Scientist: The histidine on this helical surface catches my eye first, since in HPt domains a histidine typically carries the phosphate. The target is the HPt domain-containing protein from Planctomycetota, and the binder is a nanobody, with residues counted straight along each chain.

Target sequence: MTGTPTKSEPLCSLLGEDPELRDIVELFVEEMAERISSLLDGLNGSDWEGLRRRAHQLKGAAGSYGFPPITDSASRLEEAIRKSHPEGEIRRLVEELVDLCGRAQAAP

Starting nanobody sequence: QVQLVESGGGVVQAGGSLRLSCAASGSTFNIKIMAWYRQAPGNVRRLVAAIITGNGFTNYEDSVRGRFTISRDNAENTVSLQMNSLKPEDTAIYYCNVRRRDSDSAPFESSWGQGTQVTVSS

Modelled complex:
Amino acid sequence: MTGTPTKSEPLCSLLGEDPELRDIVELFVEEMAERISSLLDGLNGSDWEGLRRRAHQLKGAAGSYGFPPITDSASRLEEAIRKSHPEGEIRRLVEELVDLCGRAQAAP
Amino acid sequence: QVQLVESGGGVVQAGGSLRLSCAASGSTFNIKIMAWYRQAPGNVRRLVAAIITGNGFTNYEDSVRGRFTISRDNAENTVSLQMNSLKPEDTAIYYCNVRRRDSDSAPFESSWGQGTQVTVSS
């Protein structure tokens, strides 16, 4: 997976200004590198059910921690896997989700 | 308004275990995040563990990962913290916290318990 696109901008949580909410959001963001690796490993190993489970969990977590674009991307990935869409589409969606996760920040 | 009652604190020897419990009552509709924080004397209150009610996703502060387990009883609006392999540096007042909101576009409302003391002696 190549890095961020040339115009990538940080994706900031909707919750970033509350100090007590920020620490919860930052803990979530600090785990993103591990989640990115896990998604890529699942894709490379053709572990579609593992990918679907990770997408499902990330969909719920991202919504709770104020990242709607991650929620939306994770939802599309989960659906594509559930409906057995072509591997090329699943790869594209994983790459999109990884890019969004890589840009996540608690606050600007 | 959510009322939170913590229990399970106490004094334990290093290496021992405790289980904290927190029961939420009152306006408990749509609680989204339940968490435990702790505050040692002279320090700021710090996040220990959090759980998302919808899918059970958990997060842990590095110093407790592998030793503490946060869990939730959906039917009772209760969150627990199983604390194993306790160390003297875990000594603190532990606070239960919940976050709720009326809708996905509404701001979160935070509620805090009064705290329960955990003391780990060497």

Colleague: That histidine is the target's His56. Its neighbors include Gln57, Gly60, Ala61 and Tyr65, with acidic Glu20, Asp23 and Glu31 on nearby helices. Every structure and every binding effect we discuss is a computer's prediction, not a measurement.

Scientist: The first trial changes two residues in the binder's CDR2 loop: isoleucine 52 to proline and asparagine 55 to aspartate. What do the old residues touch?

Colleague: That can't be said, because the starting design has no reliably predicted placement on the target. The double mutant is favored by the calculation, and both mutations enter the template. Pro52 now rests against the target's Ala61 and Tyr65, while Asp55 makes slight contact with His56 and Gln57. Proline's compact, nonpolar ring probably suits that patch, though the two mutations aren't separated.

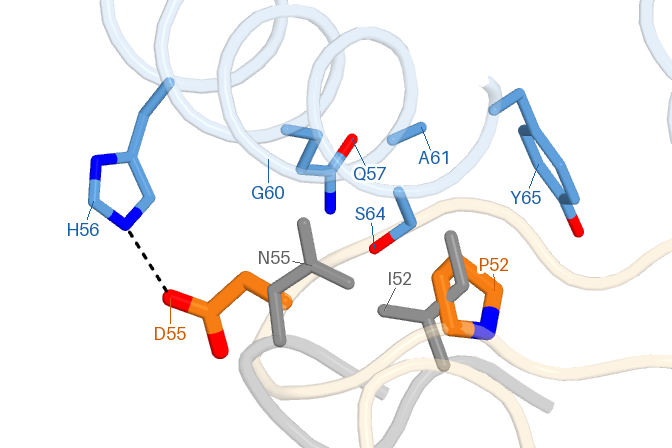
The mutations isoleucine 52 to proline and asparagine 55 to aspartate, with the old side chains in gray, the new ones in orange and target residues His56, Gln57, Gly60, Ala61, Ser64 and Tyr65 in blue. Dashes in these pictures mark polar contacts in a single prediction; some don't hold up in repeat predictions, and the text doesn't count them.

Scientist: Next, aspartate 55 to methionine comes with phenylalanine 108 to aspartate in CDR3. Asp55 grazes His56 and Gln57, and Phe108 lies against the target's Leu15 and Leu21. How does the pair do?

Colleague: It is predicted to bind worse, so the template stays as it was. The model no longer places either new residue reliably. A likely reason is that Asp108 would bring a charge to a spot lined by leucines, but Met55 may contribute too.

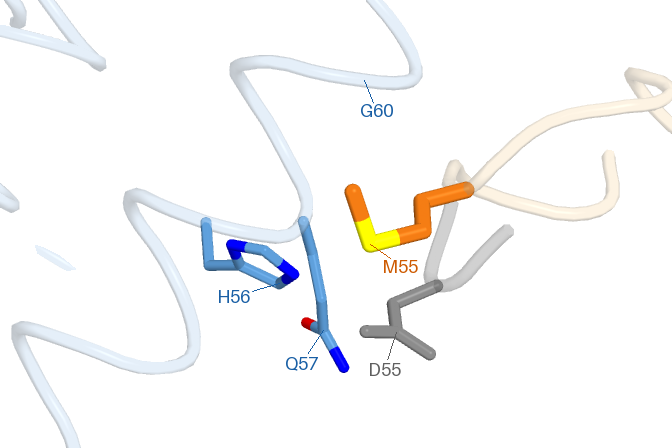
The mutation aspartate 55 to methionine, near target residues His56, Gln57 and Gly60.

Scientist: Then arginine 99 to lysine, in CDR3, on its own. The arginine's side chain hydrogen-bonds to the backbone of the target's Glu20 and touches Leu21. Does the swap matter?

Colleague: Yes, predicted binding is improved, and Lys99 joins the template. It keeps the hydrogen bond and now lies along Glu20, Leu21 and Ile24. Phe108 gains contact with Asp18, while Pro52 gives up Ala61 and Tyr65. Perhaps lysine's slimmer chain fits better beside the nonpolar residues while keeping its positive charge near acidic ones.

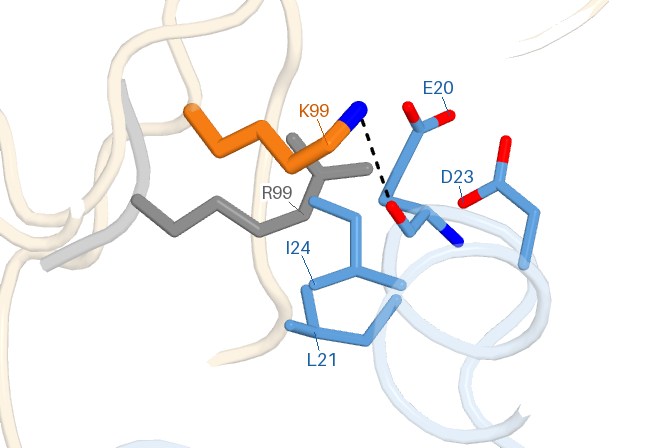
The mutation arginine 99 to lysine, near target residues Glu20, Leu21, Asp23 and Ile24.

Scientist: The following trial takes lysine 99 back to arginine and also changes aspartate 55 to isoleucine. Asp55 now hydrogen-bonds to His56, and Lys99 has the contacts you just gave.

Colleague: The pair is disfavored by the calculation and is dropped. Arg99 keeps its bond to the Glu20 backbone and gains a salt bridge with Asp23, but loses Leu21. Ile55 rests against His56 and Gly60, and Phe108 leaves Asp18. Isoleucine can't replace aspartate's hydrogen bond to His56, which may be part of the cost.

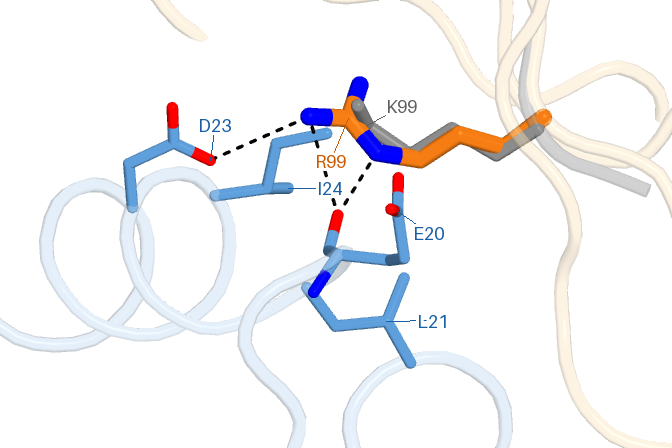
The mutation lysine 99 to arginine, near target residues Glu20, Leu21, Asp23 and Ile24.

Scientist: Back in CDR2, alanine 50 to tyrosine is paired with asparagine 59 to glutamate. Ala50 touches the target's Ile24. Asn59 lies against Leu27 and Glu31 and hydrogen-bonds to Glu31 and Tyr65.

Colleague: This version is expected to be a stronger binder, and both mutations are carried forward. Tyr50 reaches Ile24, Leu27 and Tyr65. Glu59 forms a salt bridge with Arg35, yet sits near the like charge of Glu31, as does the binder's Asp62. Tyr60 loses a backbone hydrogen bond to Glu31, and Phe108 loses Leu15 and Asp18. The larger aromatic at 50 may pay for this by covering more nonpolar surface.

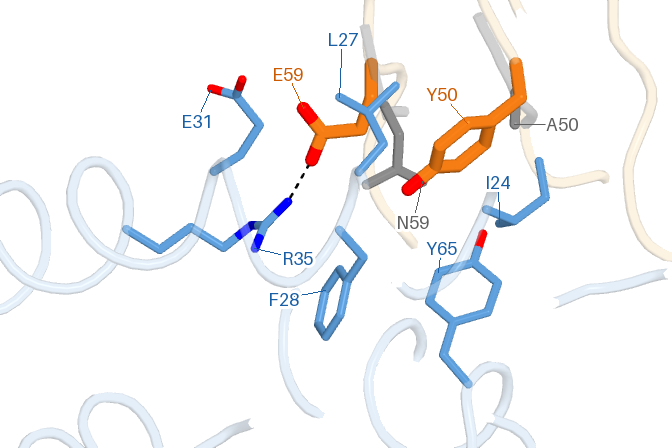
The mutations asparagine 59 to glutamate and alanine 50 to tyrosine, near target residues Ile24, Leu27, Phe28, Glu31, Arg35 and Tyr65.

Scientist: Now two CDR3 mutations: phenylalanine 108 to tyrosine and serine 110 to glycine. Phe108 rests on Leu21 and its backbone bonds to Asp18. Ser110 hydrogen-bonds to Glu20.

Colleague: Predicted binding is stronger, so Tyr108 and Gly110 enter the template. Tyr108 still covers Leu21, and its side chain now hydrogen-bonds to the backbone of the target's Ser64. Gly110 bonds to Glu20 through its own backbone, and Lys99 gains a salt bridge with Glu20. Tyrosine plausibly helps by adding a polar group to an aromatic ring that already fits.

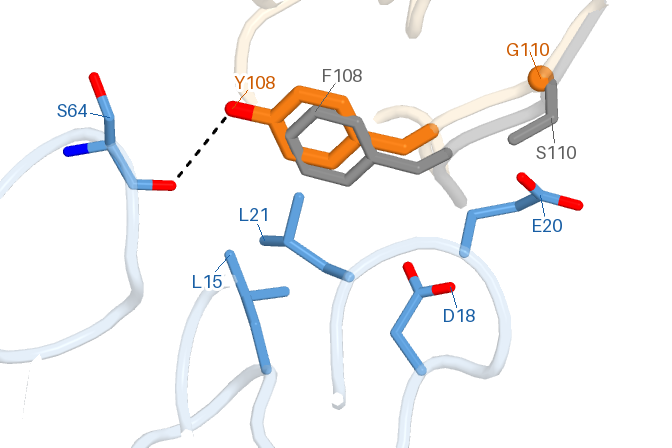
The mutations phenylalanine 108 to tyrosine and serine 110 to glycine, near target residues Leu15, Asp18, Glu20, Leu21 and Ser64.

Scientist: What if tyrosine 108 returns to phenylalanine while proline 52 becomes alanine? Pro52 has only a light touch on Tyr65 at this stage.

Colleague: The pair is predicted to bind far worse, and the template stands. Ala52 keeps that light touch. Phe108 lies on Glu20 and Leu21 without the bond to Ser64. Elsewhere, Asp55 loses His56, the Gly56 backbone loses Gln57, and Phe57 loses Leu58. The missing hydroxyl at 108 is one plausible cause.

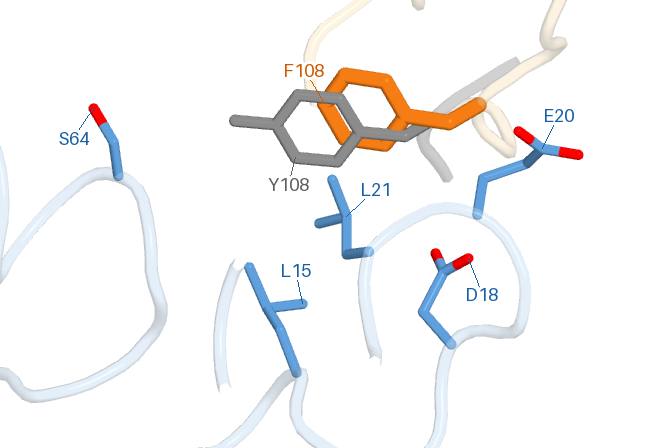
The mutation tyrosine 108 to phenylalanine, near target residues Leu15, Asp18, Glu20, Leu21 and Ser64.

Scientist: Another CDR2 pair: proline 52 to glutamate and phenylalanine 57 to leucine. Phe57 spreads over the target's Phe28, Arg35, Gln57, Leu58 and Ala61.

Colleague: Predicted binding is greatly reduced, and neither mutation is kept. Glu52 does hydrogen-bond to Tyr65, but Leu57 touches only Phe28. The Gly56 and Tyr108 hydrogen bonds disappear as well. Leucine is smaller and not aromatic, so it probably can't cover the surface that Phe57 does.

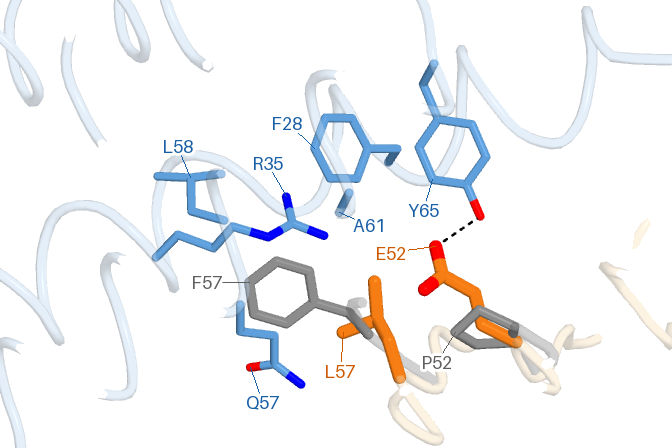
The mutations phenylalanine 57 to leucine and proline 52 to glutamate, near target residues Phe28, Arg35, Gln57, Leu58, Ala61 and Tyr65.

Scientist: Suppose position 57 stays aromatic. This trial combines phenylalanine 57 to tyrosine, glutamate 59 to asparagine and tyrosine 108 to phenylalanine. Glu59 holds its salt bridge with Arg35 and touches Leu27 and Glu31.

Colleague: The triple mutant is strongly disfavored by the calculation, so the template is unchanged. Tyr57 hydrogen-bonds to Arg35 but loses Phe28 and Leu58. Asn59 keeps Leu27 and Glu31 without the salt bridge, and Phe108 again lacks the Ser64 bond. Asp55 and Gly56 lose their hydrogen bonds too. Lost charge pairing at 59 may contribute, but three mutations can't be untangled here.

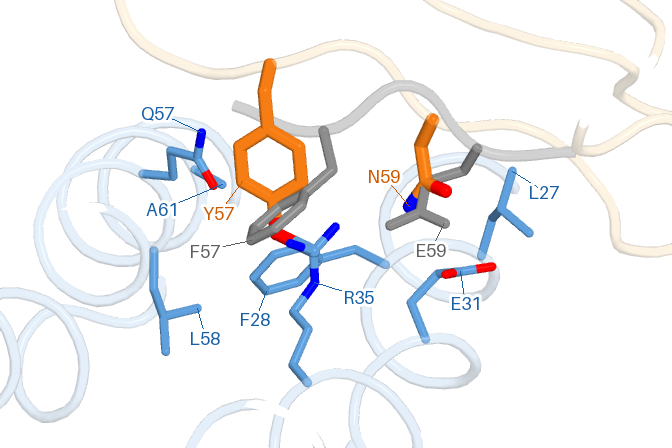
The mutations phenylalanine 57 to tyrosine and glutamate 59 to asparagine, near target residues Leu27, Phe28, Glu31, Arg35, Gln57, Leu58 and Ala61.

Scientist: And with Tyr108 left alone, just phenylalanine 57 to tyrosine and glutamate 59 to asparagine?

Colleague: It is still expected to be a much weaker binder, and the template holds. Tyr57 keeps all of Phe57's contacts and adds a side-chain bond to the backbone of Arg54. Asn59 bonds to the backbone of Leu27. Tyr108 touches Glu20 but loses Ser64, and Gly56 loses Gln57. These contacts don't explain so large a drop; burying tyrosine's polar group in a largely nonpolar spot might be one cost.

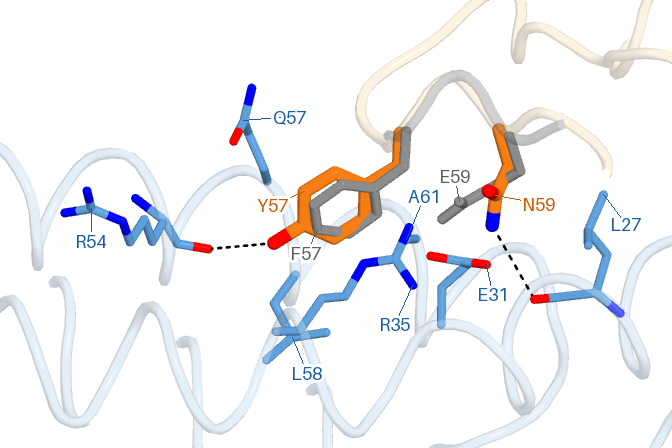
The mutations phenylalanine 57 to tyrosine and glutamate 59 to asparagine, near target residues Leu27, Glu31, Arg35, Arg54, Gln57, Leu58 and Ala61.

Scientist: Then glutamate 59 to asparagine by itself should be informative. Glu59 has the same contacts as before.

Colleague: Alone, it is predicted to bind worse, though not by the wide margin seen with Tyr57 added. The template keeps Glu59. Asn59 stays on Leu27 and Glu31 and hydrogen-bonds to Arg35, and Tyr50 gains a side-chain bond to the Ile24 backbone. Trading a charged pairing with Arg35 for a neutral one is the likely loss.

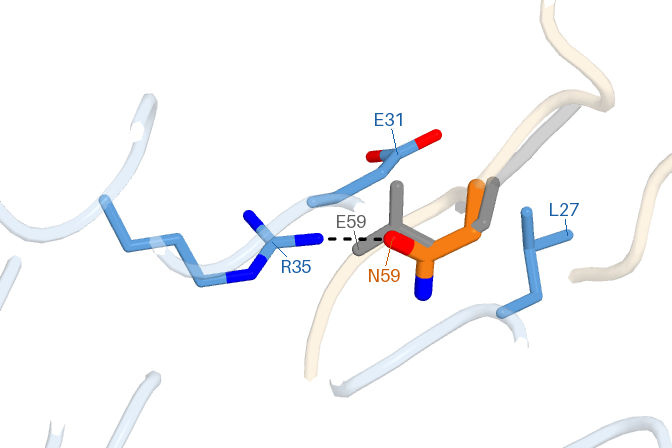
The mutation glutamate 59 to asparagine, near target residues Leu27, Glu31 and Arg35.

Scientist: Now glycine 110 to histidine, also alone. The glycine offers only its backbone bond to Glu20.

Colleague: Predicted binding is weaker, so Gly110 stays. His110 hydrogen-bonds to Asp18 and touches Asp18, Glu20 and Leu21, and the binder's Trp112 bonds to Glu20. However, Lys99 loses its contact and salt bridge with Glu20, which may outweigh those gains in this template.

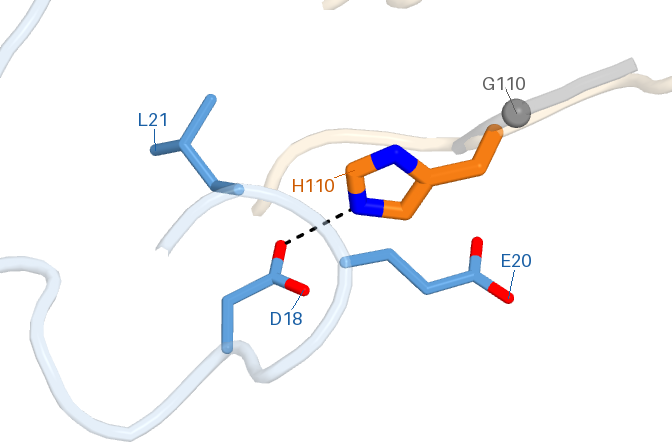
The mutation glycine 110 to histidine, near target residues Asp18, Glu20 and Leu21.

Scientist: What about glutamate 59 to asparagine together with tyrosine 108 to phenylalanine? Tyr108 covers Leu21 and bonds to the Ser64 backbone.

Colleague: The calculation puts this pair far below the template, which remains. Asn59 keeps Leu27 and a bond to Arg35, and Phe108 touches Asp18, Glu20 and Leu21. Tyr50 bonds to the Ile24 backbone, but Ile33 loses Tyr65, and Asp55 and Gly56 lose their bonds. Asparagine 59 alone costs less, so losing the hydroxyl at 108 probably adds to the harm.

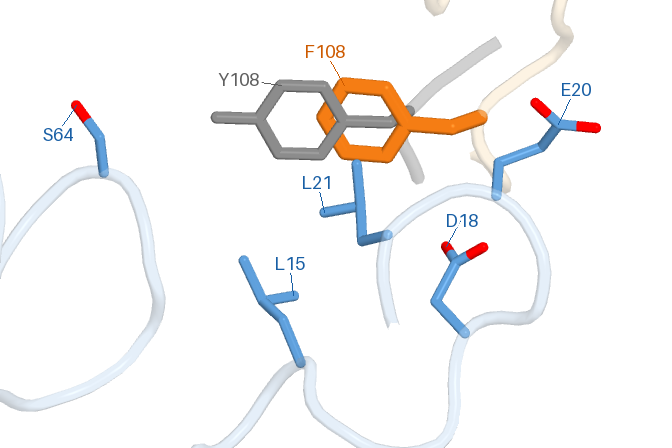
The mutation tyrosine 108 to phenylalanine, near target residues Leu15, Asp18, Glu20, Leu21 and Ser64.

Scientist: Next, tyrosine 50 to glutamate with proline 52 to glycine. Tyr50 lies against Ile24, Leu27 and Tyr65, and Pro52 lightly touches Tyr65.

Colleague: Predicted binding is much weaker, and the model finds no dependable placement for the variant. Both mutations are dropped. A negative charge facing Ile24 and Leu27 is a likely problem, though Gly52 may share the blame.

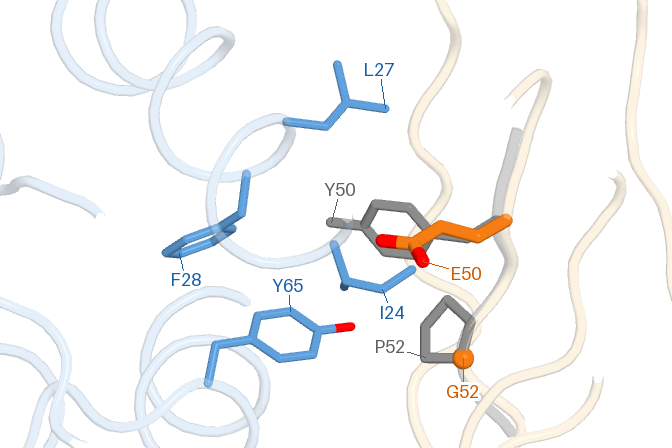
The mutations tyrosine 50 to glutamate and proline 52 to glycine, with the variant laid onto the earlier design's pose, near target residues Ile24, Leu27, Phe28 and Tyr65.

Scientist: Here is a triple: phenylalanine 57 to tyrosine, glutamate 59 to asparagine and glycine 110 to histidine. The old residues touch what they did before.

Colleague: It is predicted to bind far worse, leaving the template as it is. Tyr57 bonds to Arg35 but loses Phe28 and Leu58. Asn59 bonds to the Leu27 backbone, and His110 bonds to Asp18 and Glu20. Trp112 gains Glu20, while Lys99 loses it and Gly56 loses Gln57. The loss of nonpolar contact at 57 is a plausible contributor.

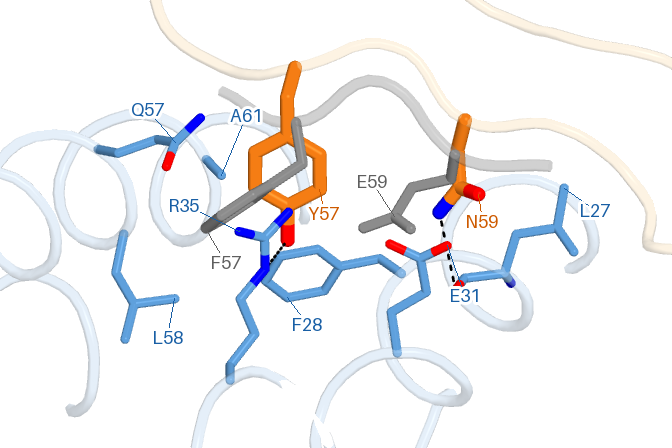
The mutations phenylalanine 57 to tyrosine and glutamate 59 to asparagine, near target residues Leu27, Phe28, Glu31, Arg35, Gln57, Leu58 and Ala61.

Scientist: And a triple that leaves Phe57 in place: tyrosine 50 to alanine, glutamate 59 to asparagine and glycine 110 to histidine?

Colleague: This one is favored by the calculation, and all three enter the template. Ala50 touches only Ile24. Asn59 lies on Leu27, Glu31 and Tyr65 and hydrogen-bonds to Glu31 and Tyr65. His110 bonds to Asp18 and rests on Glu20 and Leu21. Pro52 regains Ala61 and Tyr65 and adds a backbone bond to Ser64. Ile33 loses Ile24, Gly56 loses Gln57, and Asp62 no longer crowds Glu31. Small Ala50 may leave room for Pro52 and Asn59 to settle.

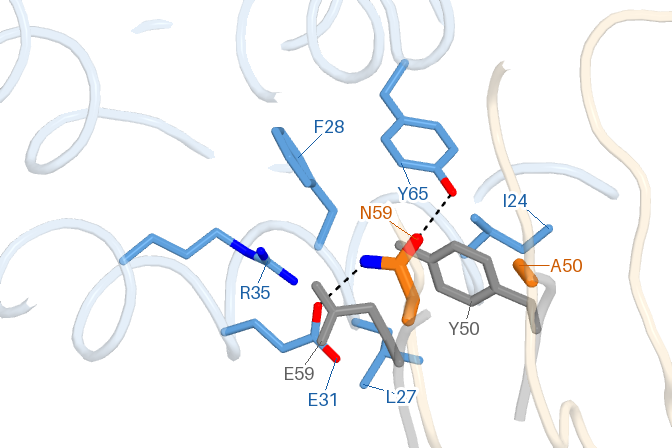
The mutations glutamate 59 to asparagine and tyrosine 50 to alanine, near target residues Ile24, Leu27, Phe28, Glu31, Arg35 and Tyr65.

Scientist: So which design comes out on top?

Colleague: That one. It is predicted to bind far better than the start, from which it differs by Pro52, Asp55, Lys99, Tyr108 and His110; positions 50 and 59 are back to their original residues.

Final nanobody sequence: QVQLVESGGGVVQAGGSLRLSCAASGSTFNIKIMAWYRQAPGNVRRLVAAIPTGDGFTNYEDSVRGRFTISRDNAENTVSLQMNSLKPEDTAIYYCNVKRRDSDSAPYEHSWGQGTQVTVSS

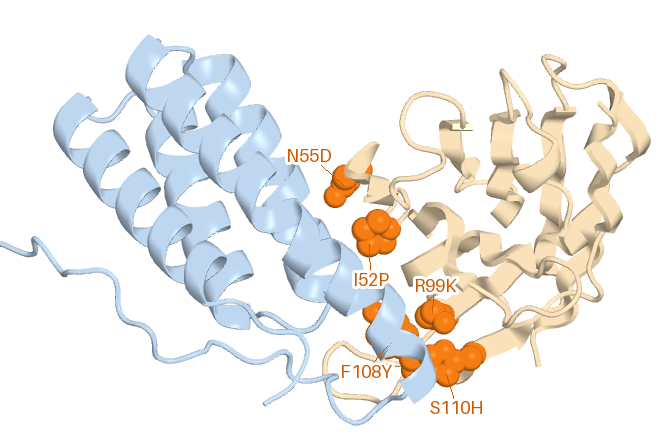
The whole final complex, with the target in pale blue, the binder in pale orange and the side chains that differ from the start as orange spheres.

Scientist: What does this target want from a binder, then?

Colleague: The predictions favor a broad aromatic at 57, over Phe28, Arg35, Gln57, Leu58 and Ala61. Phenylalanine serves there; leucine and tyrosine appear only in combinations that fare far worse. Position 108 favors an aromatic with a hydroxyl, covering Leu15 and Leu21 and bonding to the Ser64 backbone. Phenylalanine looks weaker, and aspartate sits in a losing pair.

At 99, lysine is favored over arginine, near Glu20, Leu21 and Ile24. Proline suits 52, beside Ala61 and Tyr65, and aspartate suits 55, beside His56, although their replacements were only tried in company.

Scientist: And positions 50, 59 and 110?

Colleague: They depend on one another. Asparagine 59 and histidine 110 are each disfavored alone beside Tyr50, yet favored together with Ala50. So the predictions support judging them as a set, keeping 50 uncharged near Ile24, and giving 59 a polar side chain for Glu31 and Tyr65. What they advise against is putting negative charge against the nonpolar patches, or trimming the aromatic cover at 57.